Student: How does a nanobody grip a small hydrophobic patch surrounded by charged side chains? That is the problem at this site on cystatin-B from Percomorphaceae.

The target is: MDSKFGGWSEVEPATDDIQKICDTVKSQVEGKTNRTYEEFKAVAYRKQVVSGMNYLIKVHVGGSDCLHIYVYQSPLQAGKTETKLKRVEQHKDEDPLDPILPYQ

The starting nanobody is: QVQLVESGGGMVQPGGSLRLSCAASGFTISDYSMSWVRRAPGKGPEWVSYIFSKTGAALYADSVKGRFTISRDNAKNTLYLQMNSLKPEDTALYYCARNSKYSVSYDYWGQGTQVTVSS

The predicted pose of the binder on its target:
Amino acid sequence: MDSKFGGWSEVEPATDDIQKICDTVKSQVEGKTNRTYEEFKAVAYRKQVVSGMNYLIKVHVGGSDCLHIYVYQSPLQAGKTETKLKRVEQHKDEDPLDPILPYQ
Amino acid sequence: QVQLVESGGGMVQPGGSLRLSCAASGFTISDYSMSWVRRAPGKGPEWVSYIFSKTGAALYADSVKGRFTISRDNAKNTLYLQMNSLKPEDTALYYCARNSKYSVSYDYWGQGTQVTVSS
Repeated sequence: MDSKFGGWSEVEPATDDIQKICDTVKSQVEGKTNRTYEEFKAVAYRKQVVSGMNYLIKVHVGGSDCLHIYVYQSPLQAGKTETKLKRVEQHKDEDPLDPILPYQ
Repeated sequence: QVQLVESGGGMVQPGGSLRLSCAASGFTISDYSMSWVRRAPGKGPEWVSYIFSKTGAALYADSVKGRFTISRDNAKNTLYLQMNSLKPEDTALYYCARNSKYSVSYDYWGQGTQVTVSS
């Protein structure tokens, strides 16, 4: 697959399902950034297949500000899946949606 | 009434350039994020580029990054796509679309303009 991004997909436009993931973790994001967001709109994302799915999502939060959030979603087991916020980065609209690559 | 009218398509050889235009009416183009979307023969829609309403900052699909440039002229209420270093796989019907303020969907589309890249 794409060795440049460590198995992350090409960037894709956000879908309703991606927005739902964002809404699920919104309060956790607000806790980490110590801000409340009126606008919290997914714009674009990348995905990475693991045991489940990792998502890297660009979320527009107003003005020129975007967040890049990392979200893990576990495989469906016994009718349940878990959605976990892993990381929040503060960015601008123009910043590329480039995943953090492993240092080690 | 909202309208989007694309133009500037045509036939070019690989390595060539084209500039697409999207004339908007019925709304102010800088009030909405806008996208270019293309549909190649036998394929579904493929997002190409996105421009933010306020900042005019741009996002690109990885396949076109570095070759295509989205821009707008607010005085002319027109969106542009400058396409350089064109490849046969860029052959498609190109649409401009207005991003909804309330969802991730597109609420208005143009009729499209055809781009054909072949030797």

Tutor: It has to weigh packing against the cost of stripping water from charges. All structures and binding changes here come from computation, not the lab. Numbering is sequential along each chain, not by an antibody scheme. Each step mutates the incumbent, the best nanobody so far.

Student: In CDR2, Tyr50 rests on target Val43. Would the Tyr50 to Arg variant outcompete the incumbent?

Tutor: No, plausibly it would lose badly. No reliable pose emerges, perhaps because a charge suits valine's hydrocarbon surface poorly.

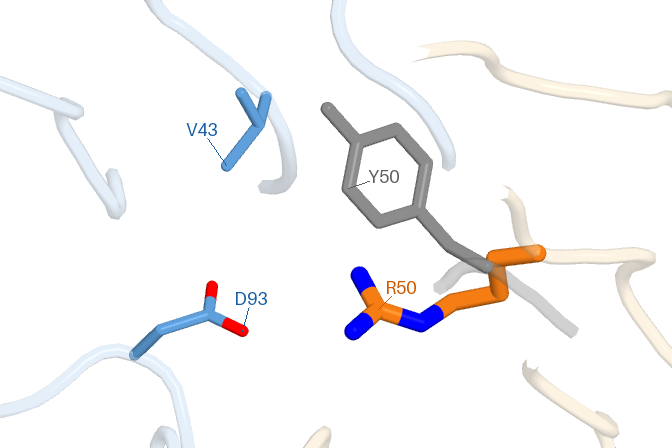
Tyr50 to Arg near target Val43 and Asp93, with the old side chain gray, the new orange and the target blue. These views use one predicted model apiece and draw its polar contacts as dashes; the text goes by what most predictions agree on, which may be fewer bonds.

Student: Leu59 lies against target Lys58, and Tyr106 grazes target Pro13. Is Leu59 to Tyr with Tyr106 to Val expected to keep, gain or lose binding?

Tutor: Likely to lose a great deal. The complex becomes uncertain, and neither mutation can be blamed alone.

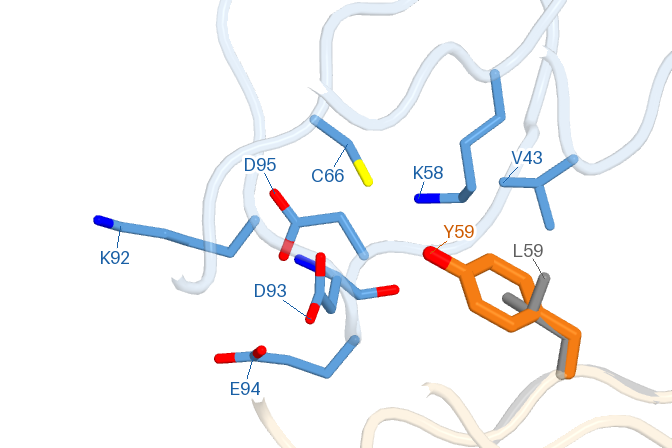
Leu59 to Tyr, overlaid on the earlier pose near target Val43 and Lys58.

Student: Phe52 nestles among target Val43, His60, Cys66 and Asp93, while Thr55 touches target Ser64 and hydrogen-bonds to Asp93. Do Phe52 to Tyr and Thr55 to Arg affect binding at all?

Tutor: Yes, they sharply weaken predicted binding, leaving no dependable pose. Either larger side chain might crowd this corner.

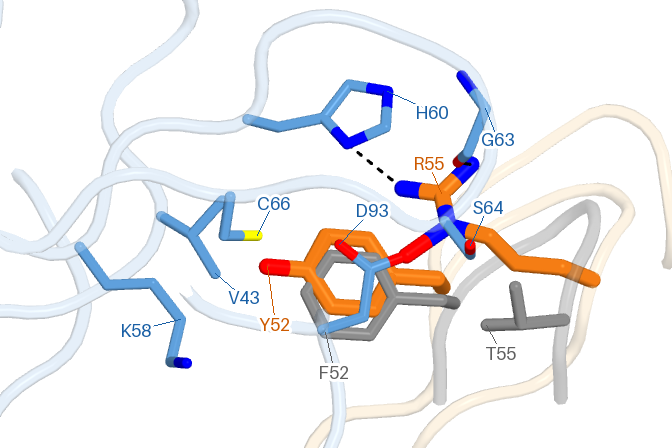
Phe52 to Tyr and Thr55 to Arg near target His60, Ser64 and Asp93.

Student: Tyr50 touches target Val43, while Asn99 in CDR3 has no steady partner. Would Tyr50 to Phe with Asn99 to Gln outcompete the incumbent?

Tutor: Yes, plausibly, and this becomes the incumbent. Phe50 keeps the valine contact, Gln99 hydrogen-bonds to target Lys41, and binder Val104 now touches that lysine too. Shedding a hydroxyl beside valine or lengthening the amide's reach could each help.

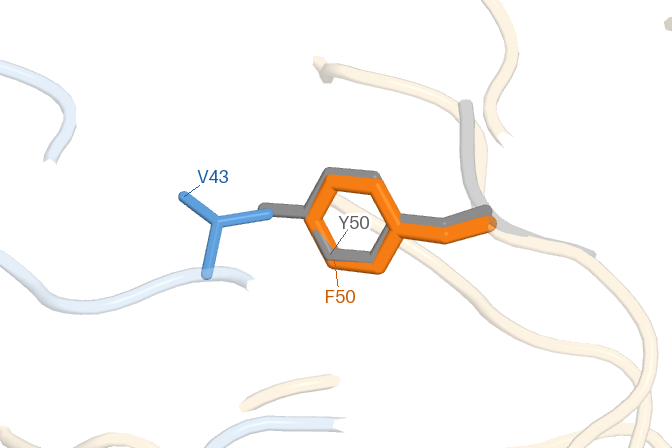
Tyr50 to Phe beside target Val43.

Student: Ser100 has a backbone hydrogen bond with target Lys41. Should Ser100 to Asp keep, gain or lose binding?

Tutor: Likely keep it, so the incumbent stays. The bond persists, presumably because it needs no particular side chain, though binder Val104 loses touch with Lys41.

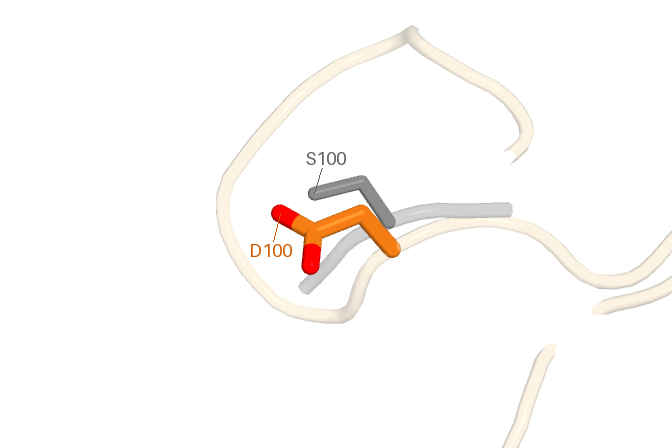
Ser100 to Asp, with no target residue close enough to draw.

Student: Phe50 meets target Val43, and Leu59 target Lys58. Do Phe50 to His and Leu59 to Val do anything to binding?

Tutor: Yes, they greatly weaken it in the prediction, with no convincing pose. Histidine's polarity or valine's shorter reach could be responsible.

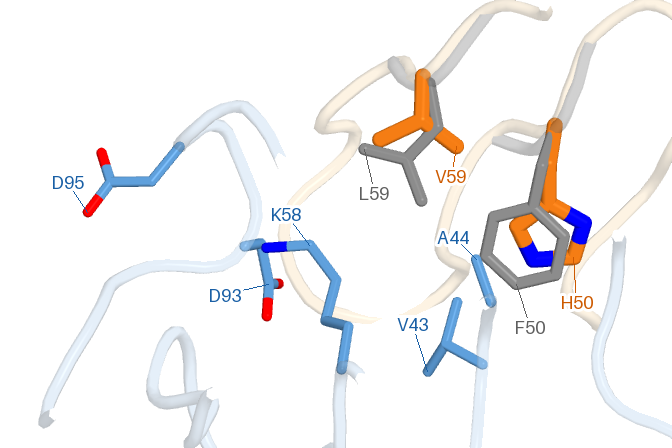
Phe50 to His and Leu59 to Val, overlaid on the earlier pose near target Val43 and Lys58.

Student: Would Phe52 to His, changing the ring against target Val43, His60, Cys66 and Asp93, beat the incumbent?

Tutor: No, plausibly it would lose heavily. The nanobody cannot be placed reliably, suggesting that a smaller, polar ring cannot replace phenylalanine's packing.

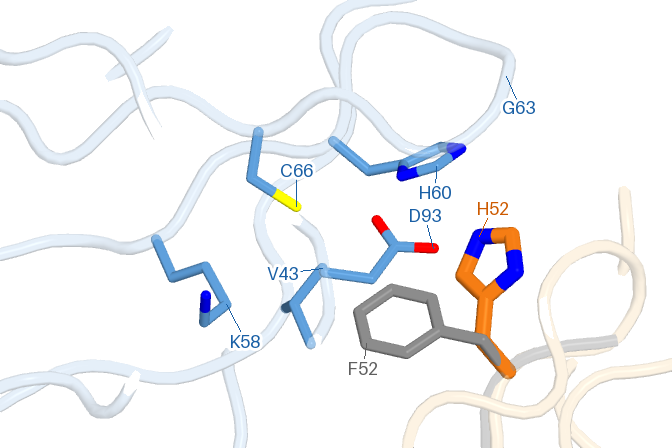
Phe52 to His, overlaid on the earlier pose near target Val43, His60 and Cys66.

Student: Ala57 touches target Asp93 and Glu94, and Leu59 target Lys58. Is Ala57 to Tyr with Leu59 to Trp expected to keep, gain or lose binding?

Tutor: Likely to lose much of it. No clear pose remains, and either bulky ring may be too much to accommodate.

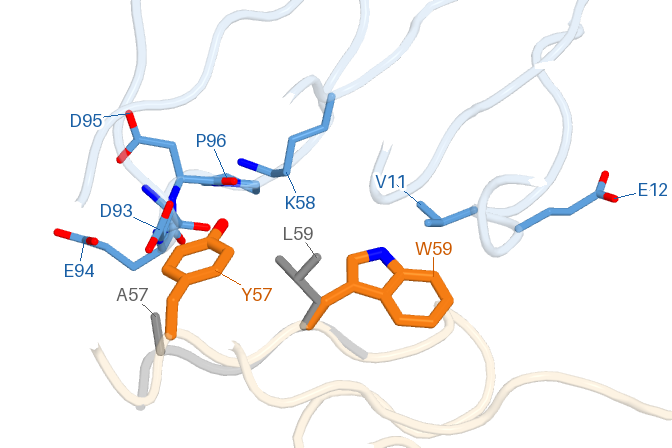
Ala57 to Tyr and Leu59 to Trp, overlaid on the earlier pose near target Lys58, Asp93 and Glu94.

Student: Ser103 in CDR3 has a backbone hydrogen bond with target Lys41. Does Ser103 to Met change binding?

Tutor: Yes, computed binding falls steeply, without a trustworthy pose. A long, greasy side chain may fit this polar neighbourhood poorly.

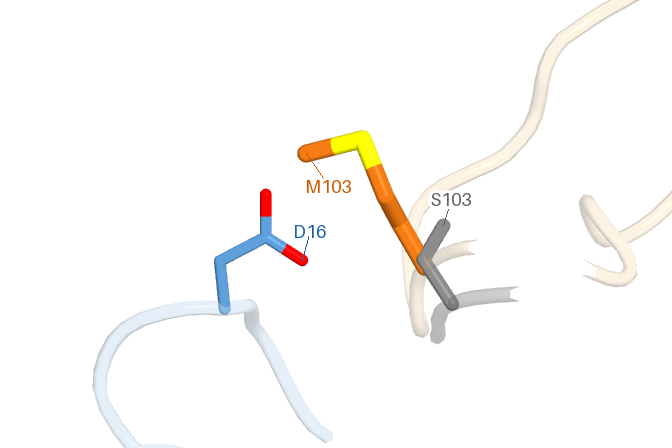
Ser103 to Met near target Asp16.

Student: Leu59 contacts target Lys58, and Ser100 has its backbone bond with target Lys41. Would Leu59 to Lys with Ser100 to Glu outcompete the incumbent?

Tutor: No, plausibly it would fall far behind, with its placement unresolved. Repulsion between lysines is possible, but the glutamate may contribute.

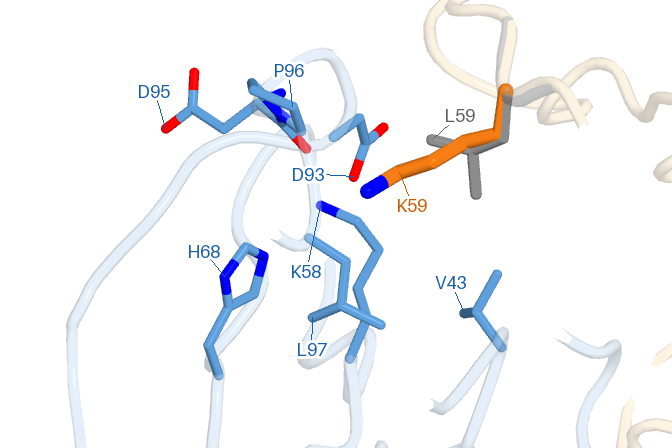
Leu59 to Lys, overlaid on the earlier pose near target Lys58 and Asp95.

Student: Given Ser103's backbone bond with target Lys41, should Ser103 to Gln keep, gain or lose binding?

Tutor: Likely lose it in part. The bond survives, so the contacts do not explain the decline.

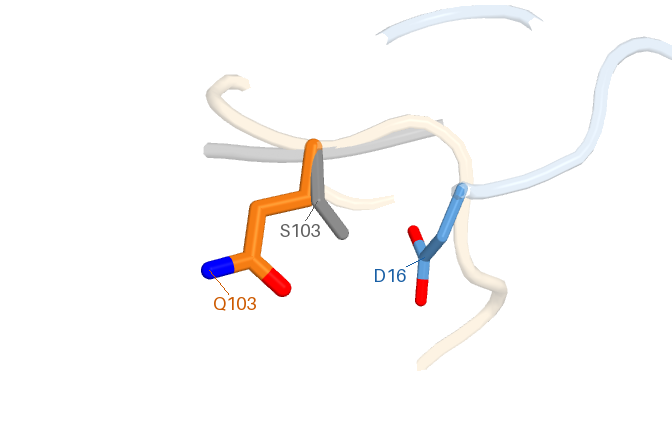
Ser103 to Gln near target Asp16.

Student: Does Phe52 to Leu, amid target Val43, His60, Cys66 and Asp93, matter to binding?

Tutor: Yes, modelled binding is much weaker and the pose uncertain. Hydrophobicity alone seems insufficient without the broad, flat ring.

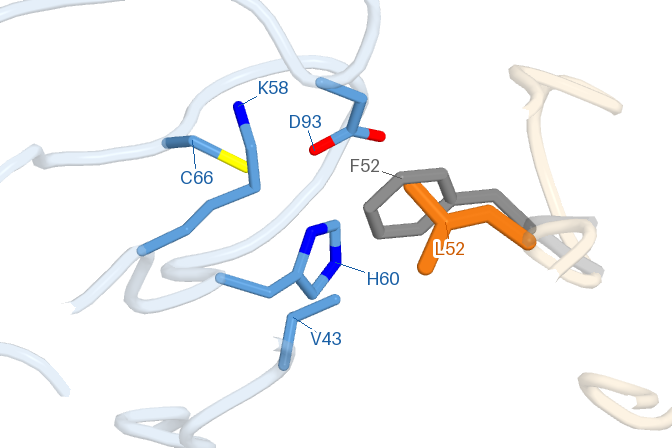
Phe52 to Leu near target Val43, His60 and Cys66.

Student: Would Leu59 to Gln, changing only the side chain against target Lys58, beat the incumbent?

Tutor: No, plausibly it would lose by a wide margin, with no credible pose. Leucine may cover the lysine's hydrocarbon stem, a job less suited to a polar amide.

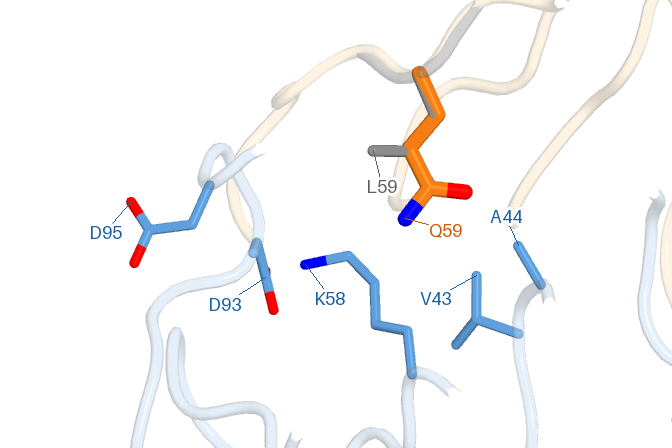
Leu59 to Gln, overlaid on the earlier pose near target Val43 and Lys58.

Student: Is Ser100 to Ala, at the backbone bond with target Lys41, expected to keep, gain or lose binding?

Tutor: Likely to keep it, leaving the incumbent in place. Lys41 retains that bond and gains a backbone bond with binder Lys101, but loses contact with binder Val104. The serine hydroxyl looks dispensable.

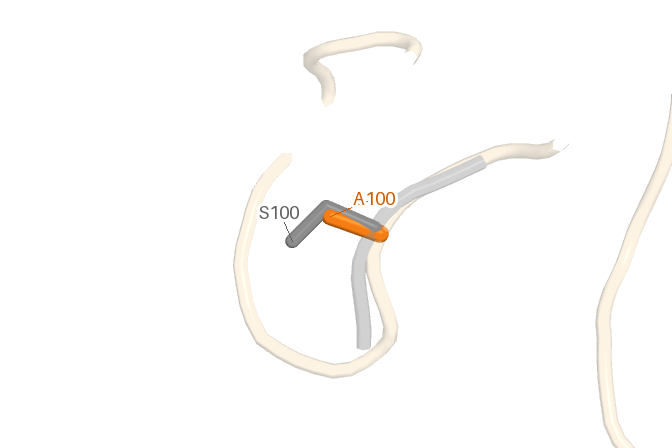
Ser100 to Ala, with no target residue close enough to draw.

Student: Thr55 touches target Ser64 and hydrogen-bonds to target Asp93. Does Thr55 to Ser do anything to binding at all?

Tutor: Yes, it greatly strengthens predicted binding and gives a new incumbent. Ser55 makes the same contacts, so they do not explain the gain. Perhaps dropping the methyl lets the hydroxyl settle more comfortably.

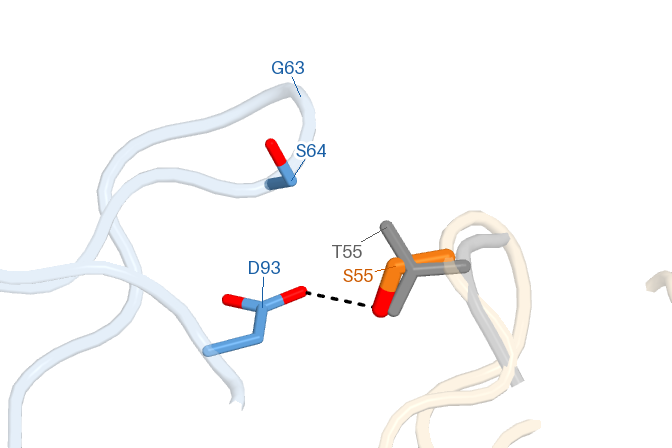
Thr55 to Ser near target Gly63, Ser64 and Asp93.

Student: Lys101 brushes target Lys41, and Val104 sits against target Ala14, Thr15, Asp16 and Ala42. Would Lys101 to Gln with Val104 to Ile outcompete the incumbent?

Tutor: No, plausibly it would lose. Gln101 still only grazes Lys41, while Ile104 trades Asp16 and Ala42 for that lysine. Extra bulk may shift the loop, though neither mutation is isolated.

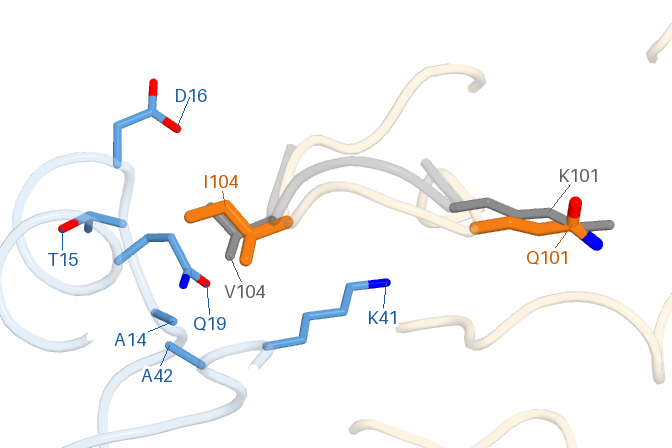
Lys101 to Gln and Val104 to Ile near target Ala14, Asp16 and Lys41.

Student: Ala57 lies against target Asp93 and Glu94, and Ser103 has its backbone bond with target Lys41. Should Ala57 to Ser with Ser103 to Arg keep, gain or lose binding?

Tutor: Likely lose binding. Ser57 adds a hydrogen bond to Glu94, and Arg103 swaps the backbone bond for a salt bridge with target Asp16. The new polar pairs may not repay the lost bond and displaced water.

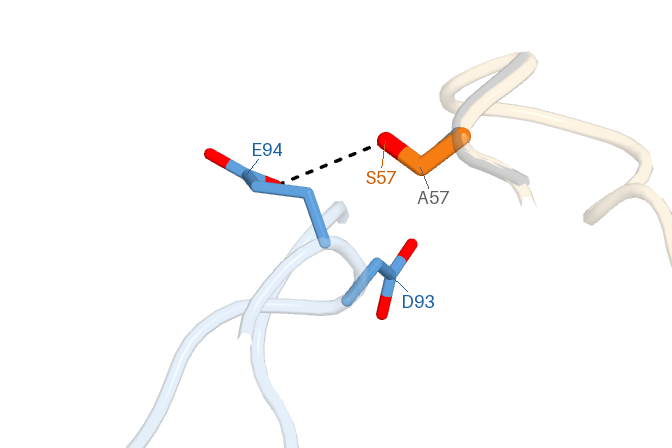
Ala57 to Ser beside target Asp93 and Glu94.

Student: Does Val104 to Pro, against target Ala14, Thr15, Asp16 and Ala42, alter binding?

Tutor: Yes, it is predicted to weaken it. Pro104 exchanges Asp16 and Ala42 for target Gln19, while binder Gln99 gains packing against target Lys41. Proline's rigid ring may reshape the loop unfavorably.

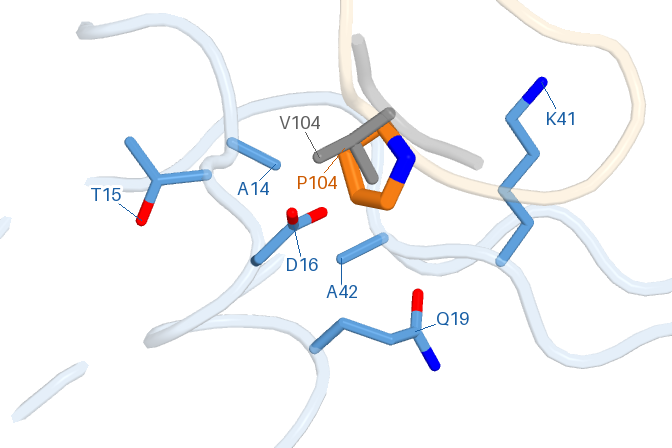
Val104 to Pro near target Ala14, Thr15 and Gln19.

Student: Which design ranks highest overall?

Tutor: The one carrying Tyr50 to Phe, Thr55 to Ser and Asn99 to Gln. Its predicted binding far exceeds the start's, with moderate confidence in the modelled interface.

Its sequence is: QVQLVESGGGMVQPGGSLRLSCAASGFTISDYSMSWVRRAPGKGPEWVSFIFSKSGAALYADSVKGRFTISRDNAKNTLYLQMNSLKPEDTALYYCARQSKYSVSYDYWGQGTQVTVSS

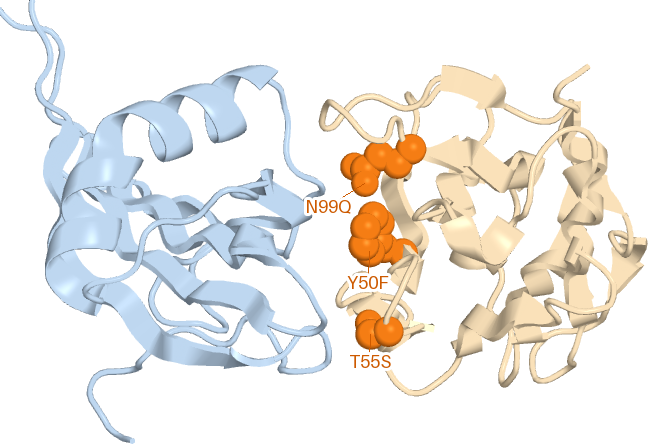
The final complex, with the target pale blue, the binder pale orange and the changed side chains as orange spheres.

Student: So what does this target want from a binder?

Tutor: In CDR2, the predictions favor nonpolar packing: Phe50 on target Val43, Phe52 among target Val43, His60, Cys66 and Asp93, and Leu59 along target Lys58. Beside them they favor small residues, with Ser55 hydrogen-bonding to target Asp93 and Ala57 against target Asp93 and Glu94.

In CDR3, they favor hydrogen bonds to target Lys41 from Gln99 and through the backbone at positions 100 and 103, plus a compact Val104 against target Ala14 through Asp16. Gln99 and Phe50 are supported only as a pair. Position 100 tolerates Ala or Asp, whereas 103 does best as serine. In the unvaried framework, Trp47 covers target Val11 and Pro13, and Asp62 forms a salt bridge with target Arg46.

The predictions argue against putting charged or strongly polar residues at binder positions 50, 52 and 59, removing the ring at 52, or lengthening the side chain at 103.